Side-chain changes in a minibinder against ribosomal protein eL30

The target is the large ribosomal subunit protein eL30 from Methanocaldococcus jannaschii.

Target sequence: MRRRENMDVNKAIRTAVDTGKVILGSKRTIKFVKHGEGKLVVLAGNIPKDLEEDVKYYAKLSNIPVYQHKITSLELGAVCGKPFPVAALLVLDEGLSNIMELVEKKEGGE

Starting binder sequence: SEKEEERERRIKELEERLARLKKEHPEDFEKAEERHGRGLETPVQREFWQIFQELFDLIFEEDQ

Structure prediction before any mutation:
């Protein structure tokens, strides 16, 4: 595999935050997803179960893919350049990042 | 603009407070999220969490 799809997901997330438009936080993610907005949801590995269920439910209704990350929400916050935990985030615009490669196996026809 | 200046001042205050607590209690910083809402949470871990929540609200204006 010559592609970097297994490389640094965290770098892709940070680039999206720095150069694109990313919504941080599980409640904010749910608000945008309910309105059908967003290209990709990223979940921290330790997201509380009730929040995980809510995010996945609305993302499914809006046909927005969900990536389950293995790092903690505190680590995900640090990846995003924030000093607080981020349990979920929503990519509105990937900017210069290659983060959408996380969903390359299923593009949903577009 | 007054509202934006107050918010930015509060953000800076919380970031400075967080930096001090993190320097003095690095292990509590890492444990604050893990132990939130549990009976083993120390006062320092609770303070970290309170700062996390307020910073989040201020930066993203969730209360508006």
């Amino acid at each position: 595999m010559r592609r970097r799809e297994n490389m640094d997901v965290n770098k892709a997330i940070r680039t999206a935050v720095d150069t694109g438009k990313v919504i941080l936080g599980s409640k904010r993610t749910i608000k945008f997803v309910k309105h059908g907005e967003g290209k990709l949801v990223v979940l921290a590995g330790n997201i509380p179960k009730d929040l995980e269920e809510d995010v996945k439910y609305y993302a499914k209704l809006s046909n927005i893919p969900v990536y389950q990350h293995k790092i903690t929400s505190l680590e995900l916050g640090a990846v995003c350049g924030k000093p607080f935990p981020v349990a979920a985030l929503l990519v509105l615009d990937e900017g210069l990042s290659n983060i959408m490669e996380l969903v390359e196996k299923k593009e949903g026809g577009e | 603009s007054e509202k934006e200046e107050e918010r930015e001042r509060r953000i800076k205050e919380l970031e400075e407070r967080l930096a001090r607590l993190k320097k003095e209690h690095p292990e509590d910083f890492e444990k604050a999220e893990e132990r939130h809402g549990r009976g083993l949470e120390t006062p320092v871990q609770r303070e970290f969490w309170q700062i996390f929540q307020e910073l989040f609200d201020l930066i993203f204006e969730e209360d508006q």

Every structure and binding outcome here is predicted by computation, and none has been measured.

1. The binder mutations F52L/E62W leave the ranking about where it was. Both lie in helix 3, where one trades an aromatic ring for a smaller aliphatic group and the other replaces an acid with a bulky indole. Neither version can be placed reliably on the target, so there are no contacts to compare. The starting design remains the parent sequence.

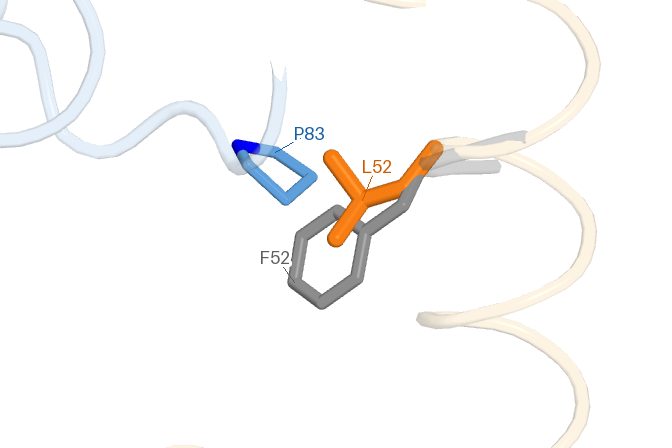
F52L near target P83, with the old binder laid onto the new pose; the old side chain is gray, the new one orange and target residues blue. Each close-up shows one of several predicted models, with close polar atoms joined by dashes; the text goes by what most predictions agree on, which may be fewer bonds.

2. E33V/F52V is predicted to bind worse. Valine, a β-branched residue that helices tend to disfavor, enters both helix 2 and helix 3. That may contribute, but without a dependable pose or separate tests the loss cannot be assigned to either site. Neither mutation is kept.

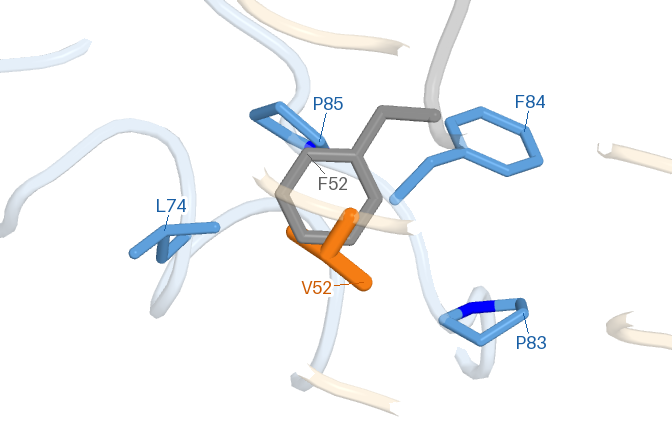
F52V with target L74, P83, F84 and P85.

3. E33A gives a slight predicted gain and becomes the parent sequence. The binder now has a well-defined pose, with A33 in helix 2 resting against target P85. Alanine favors helices, and its methyl group plausibly suits the nonpolar proline ring better than a charged glutamate does.

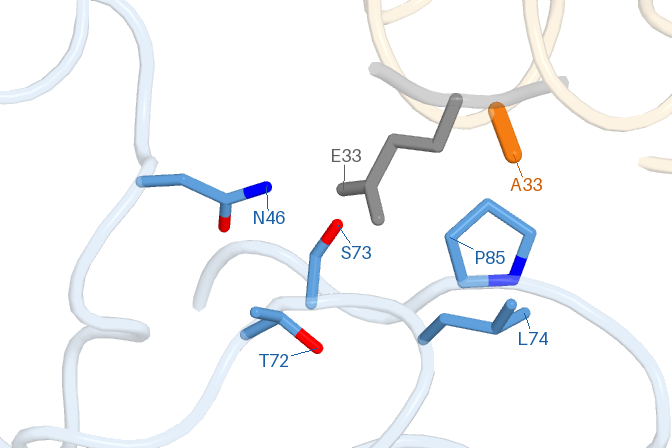
E33A with target N46, T72, S73, L74 and P85.

4. With A33V, the design ranks about the same. Alanine touches target P85, whereas the valine variant's placement is uncertain, so we cannot tell whether that contact survives. The extra nonpolar bulk brings no evident benefit, and A33 stays.

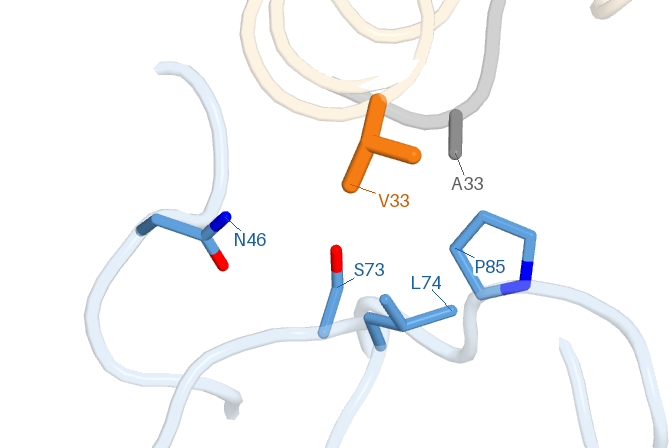
A33V with target N46, S73, L74 and P85.

5. R38M is expected to hurt slightly. In the parent sequence, this loop arginine forms a salt bridge with target D50 and lies against target L51. Methionine keeps a long, flexible chain but has no charge, and the pose becomes uncertain. Loss of the charge pair is a reasonable explanation, and R38 is retained.

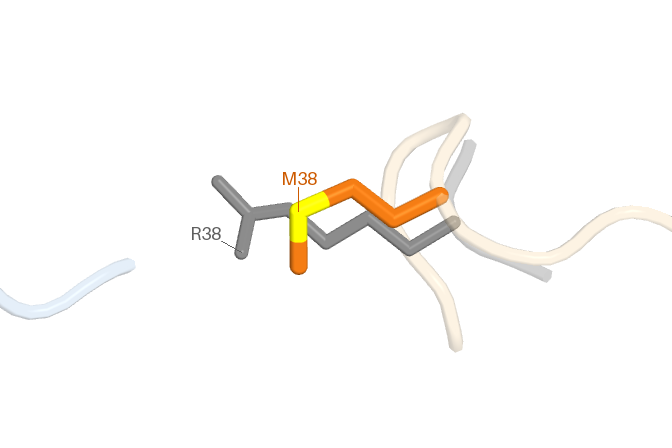
R38M, with the old binder laid onto the new pose and no target residue close enough to draw.

6. F56Y increases predicted affinity. The helix 3 phenylalanine contacts target L24, G25, R28 and F84. Tyrosine keeps all but the G25 contact and adds a hydrogen bond to the backbone of target L24. Since the only chemical difference is a hydroxyl, this site seems to reward a polar group that can reach the target's main chain. Y56 joins the parent sequence.

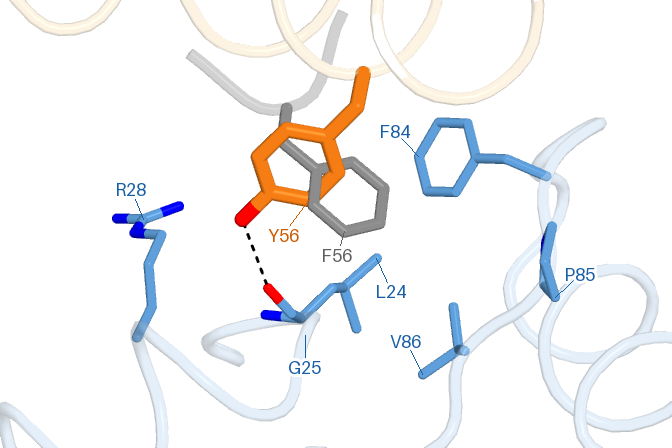
F56Y with target L24, G25, R28, F84, P85 and V86.

7. E34Y makes no appreciable difference to the ranking. The helix 2 glutamate only grazes target N46, while tyrosine lies against target N46 and T72 and gains a backbone hydrogen bond with N46. Nearby, binder A33 and H36 gain hydrogen bonds to target S73, A33 leaves target P85, and H36 shifts from target L51 to P85. These gains and losses may cancel, and the mutation is dropped.

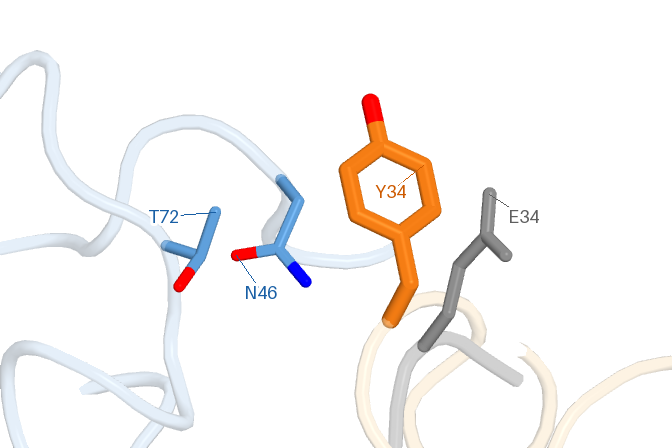
E34Y with target N46 and T72.

8. E5L/Y56E ranks about level with the parent sequence, which stays unchanged. Position 5, in helix 1, makes no lasting target contact as either residue. At position 56, glutamate gives up tyrosine's hydrogen bond and packing and touches only target G25. Binder F60 loses target L24 and F84, but binder D57 gains a salt bridge to target R28 and binder R38 reaches target P48, perhaps compensating.

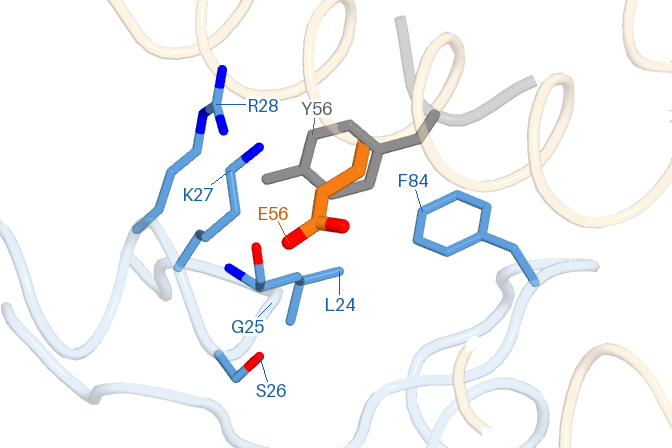
Y56E with target L24, G25, S26, K27, R28 and F84.

9. F52L/F60P produces a large predicted loss and is discarded. In the parent sequence, F52 sits against target F84 and P85, and F60 against target L24 and F84. The variant removes both rings and has no reliable pose. Proline lacks the backbone NH needed for helical hydrogen bonding, so it is the natural suspect, although this step does not separate the two mutations.

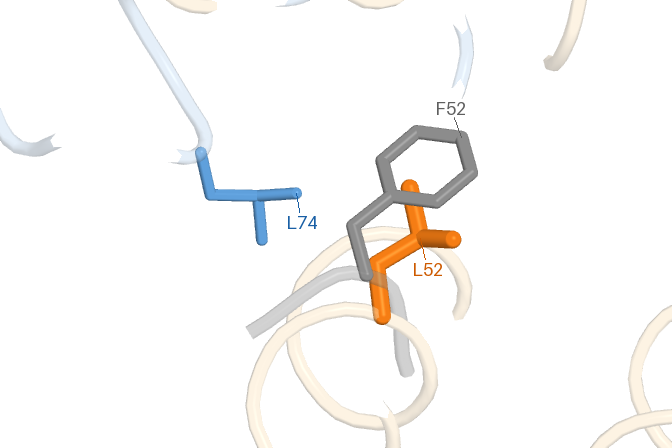
F52L near target L74, with the old binder laid onto the new pose.

10. For R38Y/L55T, predicted affinity decreases. Y38 contacts target P48 and L51 but cannot replace the salt bridge to target D50. In helix 3, T55 still touches target P83, though with a smaller, more polar side chain. Binder A33, H36 and I59 gain contacts, while F60 loses target F84. The result agrees with step 5 in suggesting that the charge at position 38 matters, but threonine may share the blame. Both mutations are set aside.

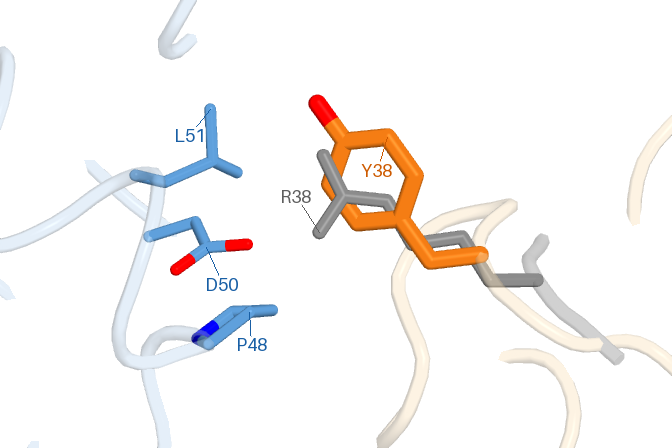
R38Y with target P48, D50 and L51.

11. F48L/Y56Q brings a large predicted gain, and both mutations enter the parent sequence. Glutamine keeps the contacts with target L24 and F84, leaves target R28, and hydrogen bonds to the target backbone at P85 instead of L24. Binder D57 now forms a salt bridge with target R28, binder I59 reaches target K82, and binder F60 moves from target L24 and F84 to I23. Position 48, also in helix 3, has no persistent target contact before or after. This step alone cannot divide the credit.

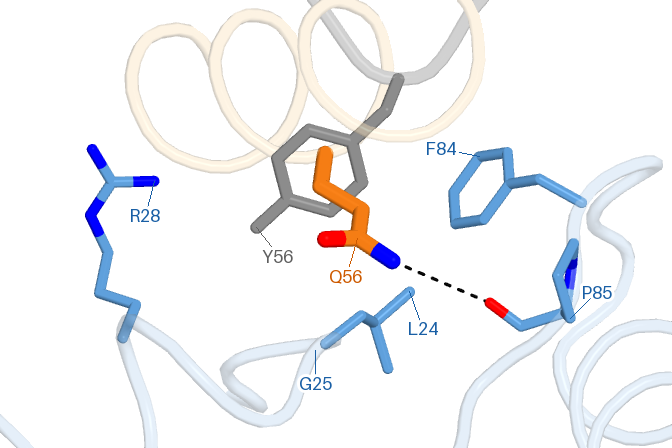
Y56Q with target L24, G25, R28, F84 and P85.

12. E5L/Q56E is predicted to bind better and is carried forward. Position 5 still makes no steady contact. E56 keeps the packing against target L24 and F84 but loses the hydrogen bond to target P85, and binder I59 leaves target K82, so the contacts do not explain the gain. Notice that this design differs from the step 8 variant only by F48L, yet ranks far higher. Leucine 48 therefore matters in this background, perhaps by changing how the binder's helices settle together.

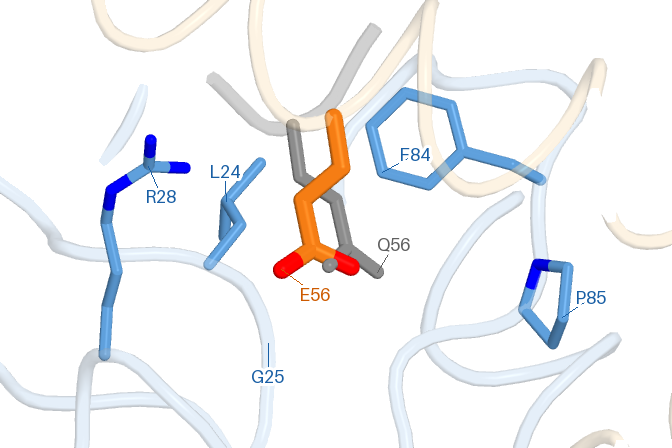
Q56E with target L24, G25, R28, F84 and P85.

13. F60Q ranks lower. The phenylalanine ring lies against target I23, R28 and F32. Glutamine instead contacts target L24 and R28, hydrogen bonding to R28 and to the L24 backbone. Among other shifts, binder L55 loses target F84 and binder D57 switches its salt bridge from target R28 to K27. The new polar contacts apparently do not repay the lost nonpolar packing, and F60 stays.

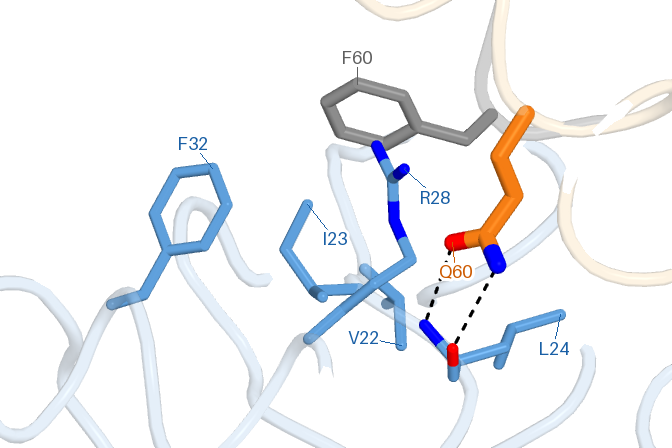
F60Q with target V22, I23, L24, R28 and F32.

14. E56Q lowers predicted affinity, so the parent sequence keeps glutamate. Both residues touch target L24 and F84. Glutamine restores the hydrogen bond to the backbone of target P85, while binder A33 loses target L74. Because L5 is unchanged, this step isolates a preference for glutamate in this background. Attraction to the nearby target R28 could contribute, although no salt bridge from E56 is modelled.

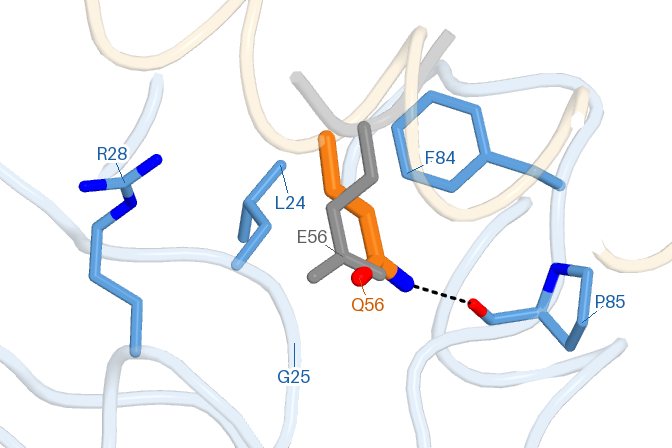
E56Q with target L24, G25, R28, F84 and P85.

15. A33L/D57Y is expected to hurt greatly and is not kept. In the parent sequence, A33 fits against target L74 and P85, and D57 in helix 3 pairs with target R28. The variant cannot be positioned with confidence. Leucine may crowd the alanine site, and tyrosine cannot supply the negative charge, but their separate effects are unknown.

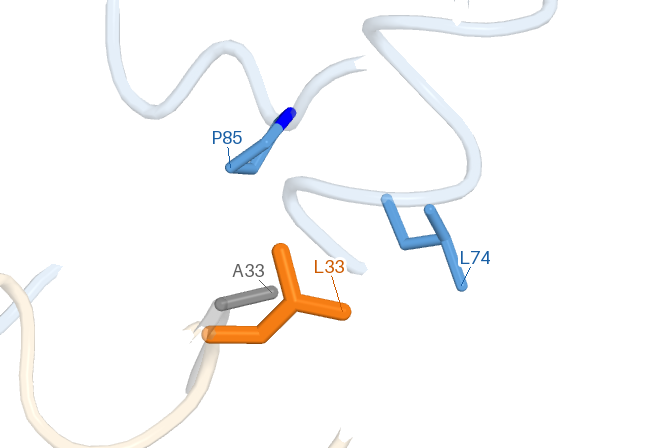
A33L with target L74 and P85.

The best design overall comes from step 12. It carries E5L/E33A/F48L/F56E relative to the start, ranks far higher, and has a confidently predicted interface.

Final binder sequence: SEKELERERRIKELEERLARLKKEHPEDFEKAAERHGRGLETPVQRELWQIFQELEDLIFEEDQ

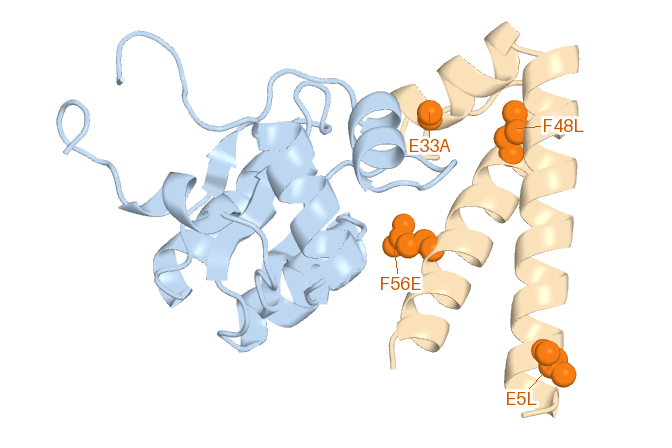
The final complex, with the target pale blue, the binder pale orange and the side chains that differ from the start shown as orange spheres.

The predictions favor a binder that covers the target's nonpolar loop at P83, F84 and P85. Helix 3 supplies most of that cover through F52, L55 and I59, helped by L18 from helix 1, while the aromatic F60 reaches target I23, R28 and F32. In helix 2, F29 meets target L74, and a small nonpolar residue at position 33 suits target L74 and P85. Alanine is enough there.

Around this packing, the favored binder pairs R38 with target D50 and D57 with target R28, and its H36 hydrogen bonds to target S26. At binder position 56, the best-ranked choice is glutamate, lying against target L24 and F84, provided that leucine occupies position 48 outside the interface.

The predictions argue against removing the positive charge at binder position 38 or trading the ring at 60 for glutamine, even when hydrogen bonds are gained. Paired mutations also caution, less specifically, against proline in helix 3, smaller β-branched residues at 52 and 55, and a bulky residue at 33 combined with loss of the acid at 57.